Side-chain edits at the interface of a nanobody and a DUF695 protein

The starting design is a 126-residue nanobody modelled against a DUF695 domain-containing protein from Pseudomonadota, with its three CDR loops spread over the target's strands and an adjacent helical stretch. All structures and binding outcomes here are computational estimates, and none has been measured.

Target sequence: MIIQKQRTWLTANTEHEGFPIYFRRPDVRVAEFESLRPKYPVLLAVKHQLSQVKDNGLPEADYNDTLAPLDAALTDSFRDETDGLVALVETFAGKRTYYVYLASTFDTDNFMSGIAARFPQESLAWKRHDDPAWRLFNGYATDFGFA

Starting nanobody: QVQLVESGGGLVQAGGSLRLSCAASGRALGNYIIGWFRQAPGKEREIVGAIEWLLGGTYYADSVRGRVTISRDYAQNTVYLQMNSLKPEDTAVYYCAAKHDLYDGPVSEPSRYRYWGQGTQVTVSS

Computed backbone of the complex, before any changes:
Amino acid sequence: MIIQKQRTWLTANTEHEGFPIYFRRPDVRVAEFESLRPKYPVLLAVKHQLSQVKDNGLPEADYNDTLAPLDAALTDSFRDETDGLVALVETFAGKRTYYVYLASTFDTDNFMSGIAARFPQESLAWKRHDDPAWRLFNGYATDFGFA
Amino acid sequence: QVQLVESGGGLVQAGGSLRLSCAASGRALGNYIIGWFRQAPGKEREIVGAIEWLLGGTYYADSVRGRVTISRDYAQNTVYLQMNSLKPEDTAVYYCAAKHDLYDGPVSEPSRYRYWGQGTQVTVSS
Repeated sequence: MIIQKQRTWLTANTEHEGFPIYFRRPDVRVAEFESLRPKYPVLLAVKHQLSQVKDNGLPEADYNDTLAPLDAALTDSFRDETDGLVALVETFAGKRTYYVYLASTFDTDNFMSGIAARFPQESLAWKRHDDPAWRLFNGYATDFGFA
Repeated sequence: QVQLVESGGGLVQAGGSLRLSCAASGRALGNYIIGWFRQAPGKEREIVGAIEWLLGGTYYADSVRGRVTISRDYAQNTVYLQMNSLKPEDTAVYYCAAKHDLYDGPVSEPSRYRYWGQGTQVTVSS
């Protein structure tokens, strides 16, 4: 078995169009990007519509604390990078969006149906995209200066 | 920076169909709303419809409901506006525009859109 990979998670916050935007991402060096990209050509975008938000679009603190099990179910499933990598998590404007890059053989609908069944009170939507060049991640990296 | 370029406009007879394209360049679109707007001579710019880039959710103005379809091709970074059953009152310059998916504000409000194409003319003859 491949040795389990454990990455530092980086956080950043800034403003976009007058509203706060928060990012979490694993620390992926530029050189690593070239080795990961061919393995994970599929993008799964998971949008969590937050139900309890402040006026600025960020989740209410107590509600956000209750989301830890859902967050873990989405992020911990790919911690060992066997099937993929959660490349970016964005919290902005009443939504938390998970951008997961996956092996082409991964059954995204089966995975997300299981997540949705575990958290029926949370509004989740998802879509699978072919993104072998990691164009979505690269766009965010350029816009927000990820090194 | 997102650059948007519309194409596919032209002259078409009433009852006909036309497909407009909006190509985005520079980078892949993220959590963006792409809107189609139109402006007839002497009138204010109005929404035709919009699409969530990543998830594909769509919105259509009542004036075109049932006659237009917005779709996108993720790989080509392109949004399409398919217009059917065209009427002379559909004559306008059509624009695509992009905004980040913000917490509030209607998708129909042009002032919320940061990036705009230069427009493409659609003329519907009777």

Numbering runs sequentially along each chain and follows no antibody scheme. In the binder's CDR1, Arg27 forms a salt bridge with target Asp143. In CDR2, Glu52 pairs with target Lys47, while Leu54 and Leu55 lie on the strands. CDR3 sets His100 against target His16 and Phe92, Asp101 against target Lys95, and Arg114 against target Glu17. Each trial edits the best binder so far, called the reference, and is compared with it.

Trial 1 combines Leu29→Ile in CDR1 with Leu54→Met in CDR2. Leu29 has no stable contact, whereas Leu54 rests on target Tyr99 and makes a backbone hydrogen bond to target His129. Computed binding goes down. No reliable pose emerges, so contacts cannot explain the loss, though flexible methionine may fit the strands less well than leucine.

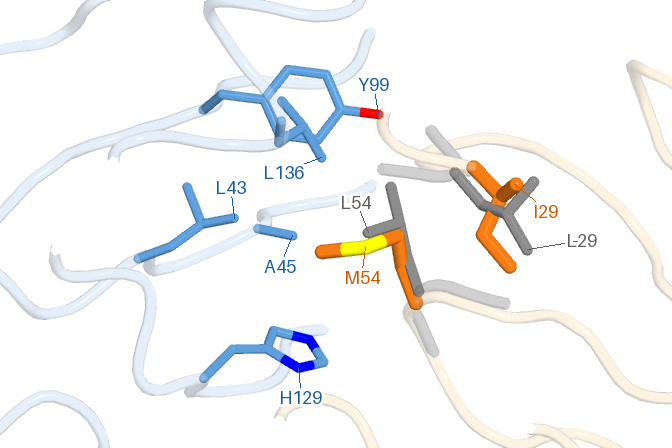
Leu54→Met and Leu29→Ile with target Ala45, Tyr99 and His129, showing old side chains in gray, new ones in orange and target residues in blue. In every panel, a dashed line is a polar contact in that particular model; the text goes by what most predictions agree on, which may be fewer bonds.

Trial 2 makes His100→Thr and Leu102→Val in CDR3. His100 lies against target His16 and Phe92, and Leu102 grazes target Phe19, Ala93 and Lys95. Predicted affinity is about unchanged, and the reference stays. Thr100 only brushes target Glu17, while Val102 settles onto target Phe19 and Ala93, so packing gained at one position may offset packing lost at the other.

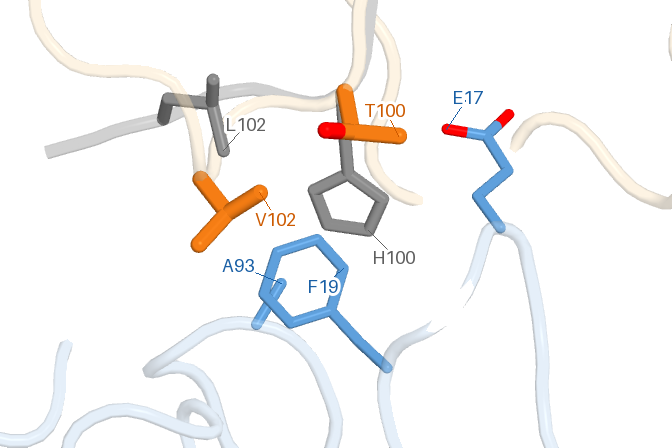
His100→Thr and Leu102→Val near target Glu17, Phe19 and Ala93, with the old binder overlaid on the new pose.

Trial 3 pairs Leu102→Thr, at that same loosely engaged position, with Tyr103→Phe, where tyrosine has no consistent partner. The pair is predicted to boost binding and is carried forward. Thr102 meets target Phe92 and Ala93, Phe103 covers target Phe19, Gly57 and Ala93, and binder Asn31 gains a hydrogen bond to target Tyr99. Removing the ring's hydroxyl plausibly lets it settle on this largely nonpolar loop patch.

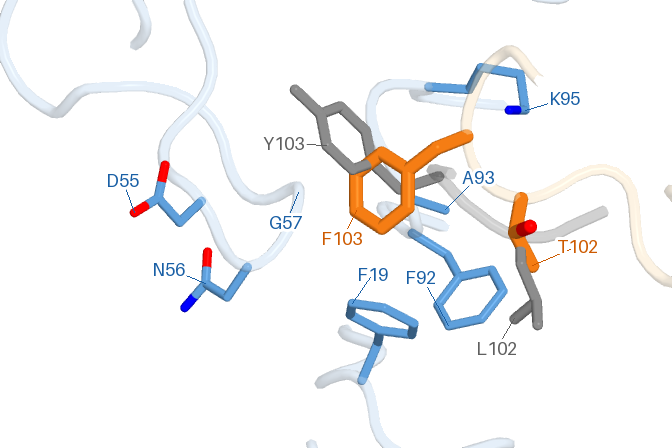
Tyr103→Phe and Leu102→Thr with target Phe19, Gly57, Phe92 and Ala93.

Trial 4 introduces Arg27→Lys, Glu52→Leu, Trp53→Tyr and Asp101→Leu. Trp53 has no regular contact, but the others form salt bridges: Arg27 to target Asp143, Glu52 to target Lys47, and Asp101 to target Lys47 and Lys95. The set is predicted to be severely damaging. The variant cannot be placed with confidence. A likely cause is that two leucines replace the acids that complement the target's lysines.

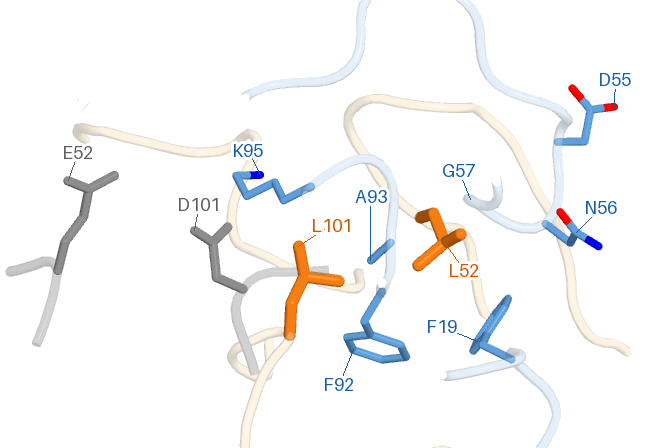
Asp101→Leu and Glu52→Leu with target Phe92, Ala93 and Lys95.

Trial 5 tests His100→Arg and Glu109→Pro in CDR3. His100 touches target His16, Glu17 and Phe92, while Glu109 has no lasting contact. Predicted affinity rises, making this the reference. Arg100 still lies on target His16 and Phe92 and adds a salt bridge to target Glu90, although binder Tyr74 and Asp101 each lose a hydrogen bond. Pro109 finds no partner, so arginine's reach and charge are the likelier explanation, but an effect of proline on loop shape remains possible.

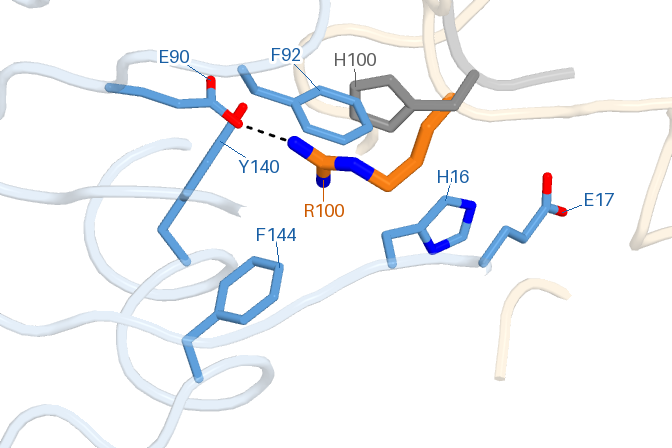
His100→Arg among target His16, Glu17, Glu90 and Phe92.

Trial 6 turns to CDR1 with Arg27→Glu and Asn31→Tyr. Arg27 pairs with target Asp143, and Asn31 makes a backbone hydrogen bond to target Tyr140. The edits are predicted to be tolerated, with no clear gain, and are not kept. Glu27 disengages, while Tyr31 leans on target Tyr140 and Phe144 and hydrogen-bonds to target Asp143, perhaps compensating for the lost salt bridge.

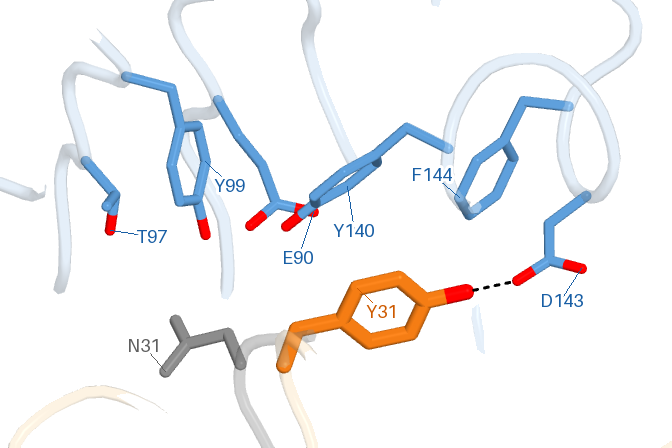
Asn31→Tyr beside target Tyr140, Asp143 and Phe144.

Trial 7 applies Gly30→Asn, Leu54→Tyr, Arg100→Phe and Asp101→Gln. Gly30 skims target Leu136 and Tyr140, and Leu54 nestles among target Ala45, Tyr99 and Leu136. Arg100 pairs with target Glu90, and Asp101 with both target lysines. Computed binding goes down sharply. Without a dependable pose the cause is uncertain, but two complementary charges are gone, and tyrosine may crowd the site that holds Leu54.

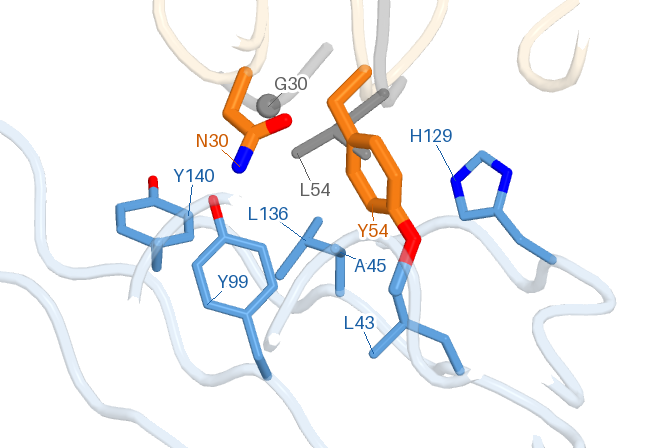
Leu54→Tyr and Gly30→Asn with target Ala45, Tyr99, Leu136 and Tyr140.

Trial 8 makes Arg100→His, at the partner of target Glu90, and Phe103→Asp, where the ring covers target Phe19, Asn56, Gly57 and Ala93. The variant is inferior by the score. His100 retains only target Phe92, which binder Thr102 no longer touches, and Asp103 scarcely reaches target Lys95. Both the missing salt bridge and a carboxylate ill suited to the nonpolar patch probably contribute.

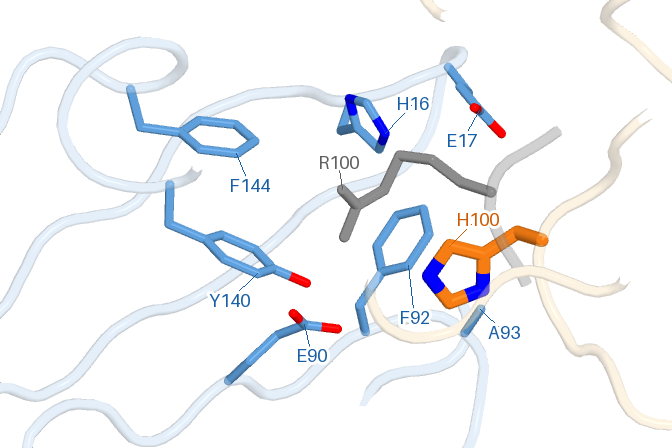
Arg100→His with target His16, Glu90 and Phe92.

Trial 9 combines Arg27→Ser, Gly30→Ser, Leu54→Val and Leu55→Ile. Arg27 and Gly30 face the target helix, Leu54 contacts target Ala45, Tyr99 and Leu136, and Leu55 lies on target Lys47, Ala125 and Trp126. Predicted affinity falls. Ser27 hydrogen-bonds to target Asp143, and Ser30 and Ile55 add packing, but Val54 loses target Ala45 and Tyr99. Valine may be too short, and the loss of salt bridges from position 27 and from Asp101 to target Lys47 may also matter.

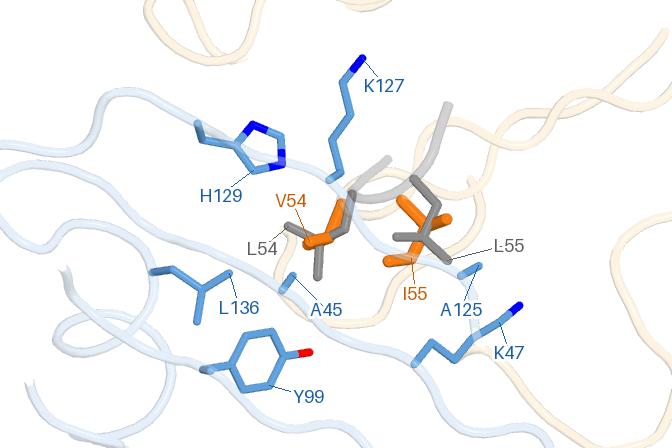
Leu55→Ile and Leu54→Val with target Ala45, Lys47, Tyr99 and Ala125.

Trial 10 brings together Arg27→Glu, Asn31→Tyr, Trp53→Met and Phe103→Leu. Arg27 and Asn31 engage target Asp143 and Tyr140 respectively, Trp53 has no settled contact, and Phe103 occupies the patch around target Phe19. The combination is predicted to be advantageous and becomes the reference. Tyr31 rests on target Gly139 and Tyr140 and hydrogen-bonds to the Gly139 backbone, and both it and binder Tyr32 bond to target Asp143. Leu103 holds target Phe19, Gly57 and Ala93, while Glu27 grazes the helix and Met53 brushes target His129. Since the two CDR1 edits alone are neutral in trial 6, the gain probably needs Met53, Leu103 or both.

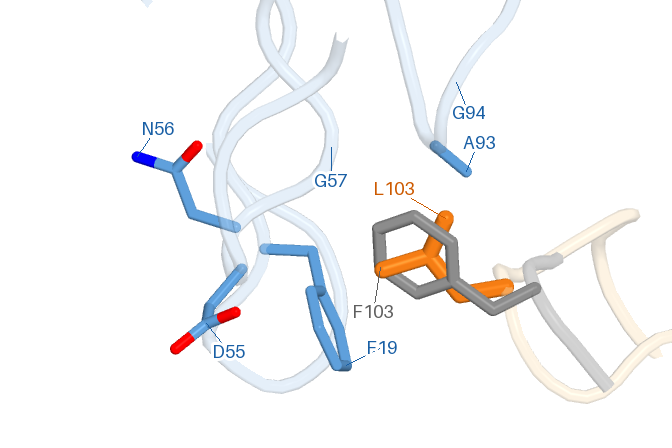
Phe103→Leu with target Phe19, Gly57 and Ala93.

Trial 11 makes Glu27→Arg and Leu103→Asp, replacing a light contact with the target helix and the side chain on target Phe19, Gly57 and Ala93. This is predicted to diminish binding greatly. The binder shifts: Arg27 bonds to the backbone of target Asp143, Asp103 has no stable partner, and Tyr31 moves to target His16 and Glu90. Arginine is present at 27 in earlier references, so the charge at 103 is the stronger suspect.

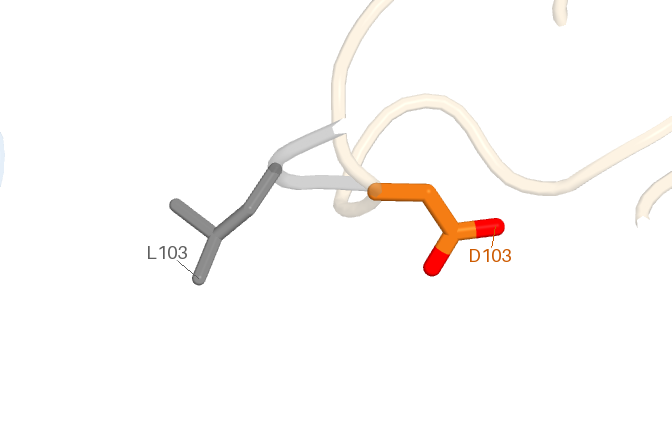
Leu103→Asp, with the old binder overlaid on the new pose.

Trial 12 alters CDR1 through Gly26→Asn, Glu27→Leu, Tyr31→Phe and Tyr32→Lys. The first two positions lightly touch the helix around target Arg135, and both tyrosines hydrogen-bond to target Asp143. Predicted affinity falls steeply. Asn26 and Leu27 make no persistent contact, Phe31 lies on target His16, and Lys32 bonds to target Glu90, Tyr99 and Tyr140. These new contacts apparently cannot replace the hold that the two hydroxyl-bearing rings have on the helix.

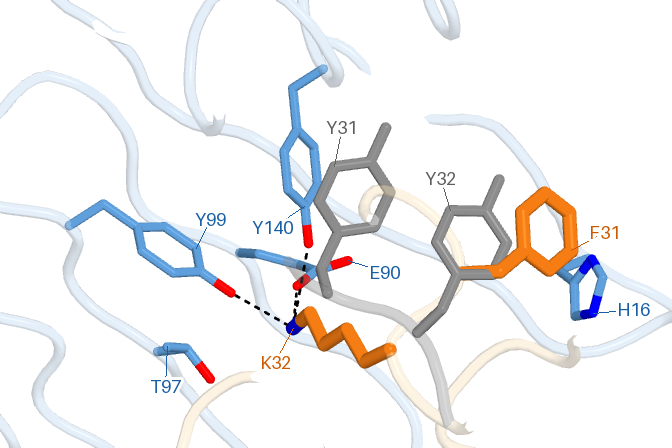
Tyr31→Phe and Tyr32→Lys near target His16, Glu90, Tyr99 and Tyr140, with the old binder overlaid on the new pose.

Trial 13 tests Gly26→Leu, Tyr31→Trp, Leu55→Phe and Asp101→Gly. Gly26 skims target Arg135, Tyr31 bonds to target Gly139 and Asp143, Leu55 spans target Lys47 and Ala125 through Lys127, and Asp101 pairs with target Lys95. By the score, the variant is far inferior. Trp31 lies on target Tyr140 and Phe144, and Phe55 reaches target Ala45 and Thr97, but Leu26 is unengaged and Gly101 merely grazes target Phe92. Added bulk seems a poor substitute for the lost polar bonds to target Asp143 and Lys95.

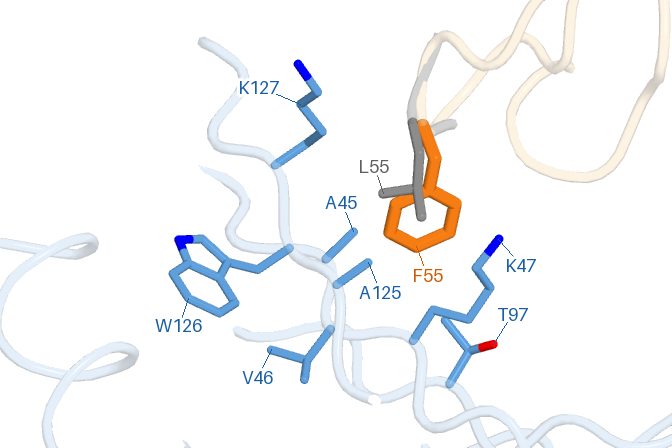
Leu55→Phe with target Ala45, Lys47, Thr97 and Trp126.

Trial 14 pairs Leu103→Phe with Arg114→Tyr in CDR3. Leu103 sits on the patch around target Phe19, and Arg114 brushes target His16 and Glu17. Computed binding goes down. Phe103 keeps the patch and adds target Gly94, and Tyr114 rests on target His16, yet binder Asp101 loses its salt bridge to target Lys95. The rings may slightly reposition the loop, though neither edit is isolated.

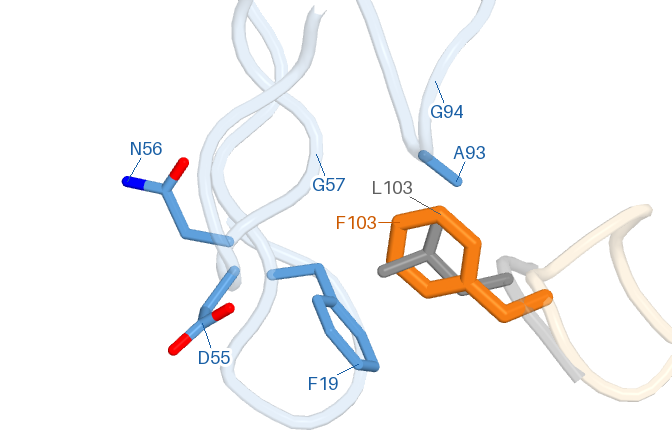
Leu103→Phe with target Phe19, Gly57, Ala93 and Gly94.

Trial 15 introduces Ala28→Trp in CDR1 and Arg114→Gln. Ala28 just reaches target Arg135, Leu136 and Gly139, and Arg114 lies at the edge of target His16 and Glu17. The pair is predicted to be highly damaging. There is no trustworthy pose to inspect, but tryptophan may be too large for a position so near the helix.

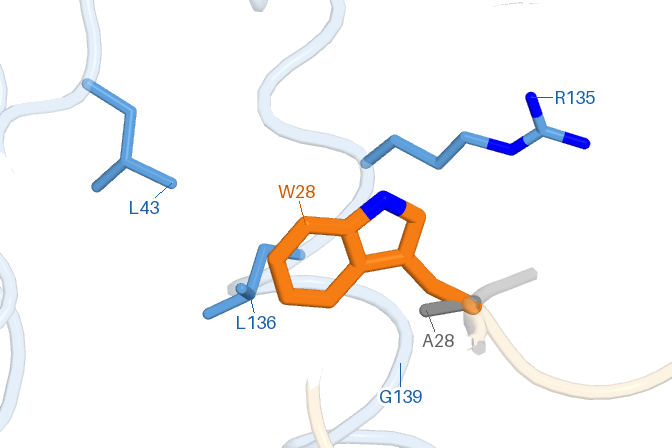
Ala28→Trp near target Arg135, Leu136 and Gly139, with the variant overlaid on the reference pose.

Trial 16 makes Gly26→Phe and Arg100→Met. Gly26 lightly contacts target Arg135, while Arg100 lies along target His16 and Phe92 and pairs with target Glu90. Predicted affinity falls substantially. Phe26 finds no partner, and Met100 preserves the packing without the salt bridge. The pose changes, and binder Tyr31 leaves target Gly139 and Asp143. The charge at 100 may help orient the binder, or CDR1 may need glycine's flexibility.

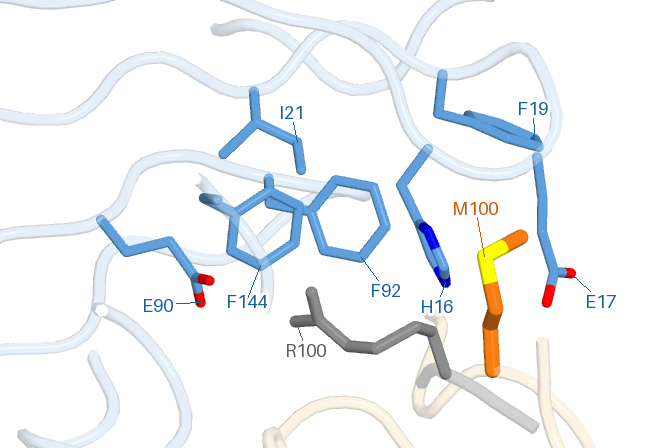
Arg100→Met with target His16, Glu17, Glu90 and Phe92.

The best design overall is that of trial 10, which is far superior to the start by the score and has a confidently predicted interface. It carries Arg27→Glu, Asn31→Tyr, Trp53→Met, His100→Arg, Leu102→Thr, Tyr103→Leu and Glu109→Pro.

Final nanobody: QVQLVESGGGLVQAGGSLRLSCAASGEALGYYIIGWFRQAPGKEREIVGAIEMLLGGTYYADSVRGRVTISRDYAQNTVYLQMNSLKPEDTAVYYCAAKRDTLDGPVSPPSRYRYWGQGTQVTVSS

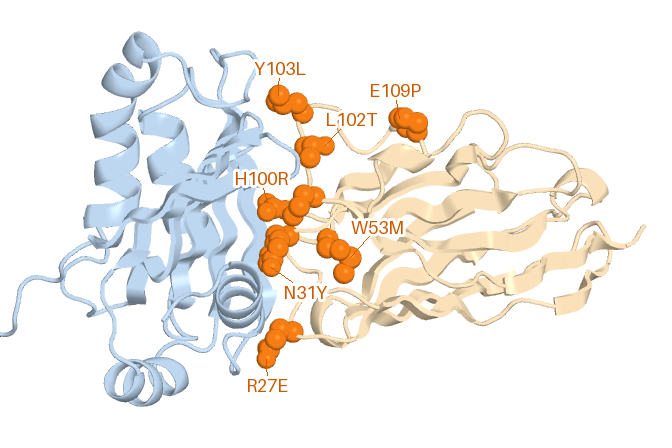
The whole final complex, with the target pale blue, the binder pale orange and side chains that differ from the start as orange spheres.

Because every trial changes several residues, preferences at single positions are inferences. In CDR1, the predictions favor tyrosines at 31 and 32 that hydrogen-bond to target Asp143, with small residues at 26 and 28. In CDR2, they favor an acid at 52 facing target Lys47 and leucines at 54 and 55 on the strands. In CDR3, they favor arginine at 100 for target Glu90, aspartate at 101 for target Lys95, compact threonine at 102 against target Phe92, and a nonpolar residue at 103, probably best leucine, on target Phe19, Gly57 and Ala93. They argue against removing these salt bridges, placing an acid at 103, reshaping the side chain at 54, or trading polar bonds to the helix for hydrophobic bulk.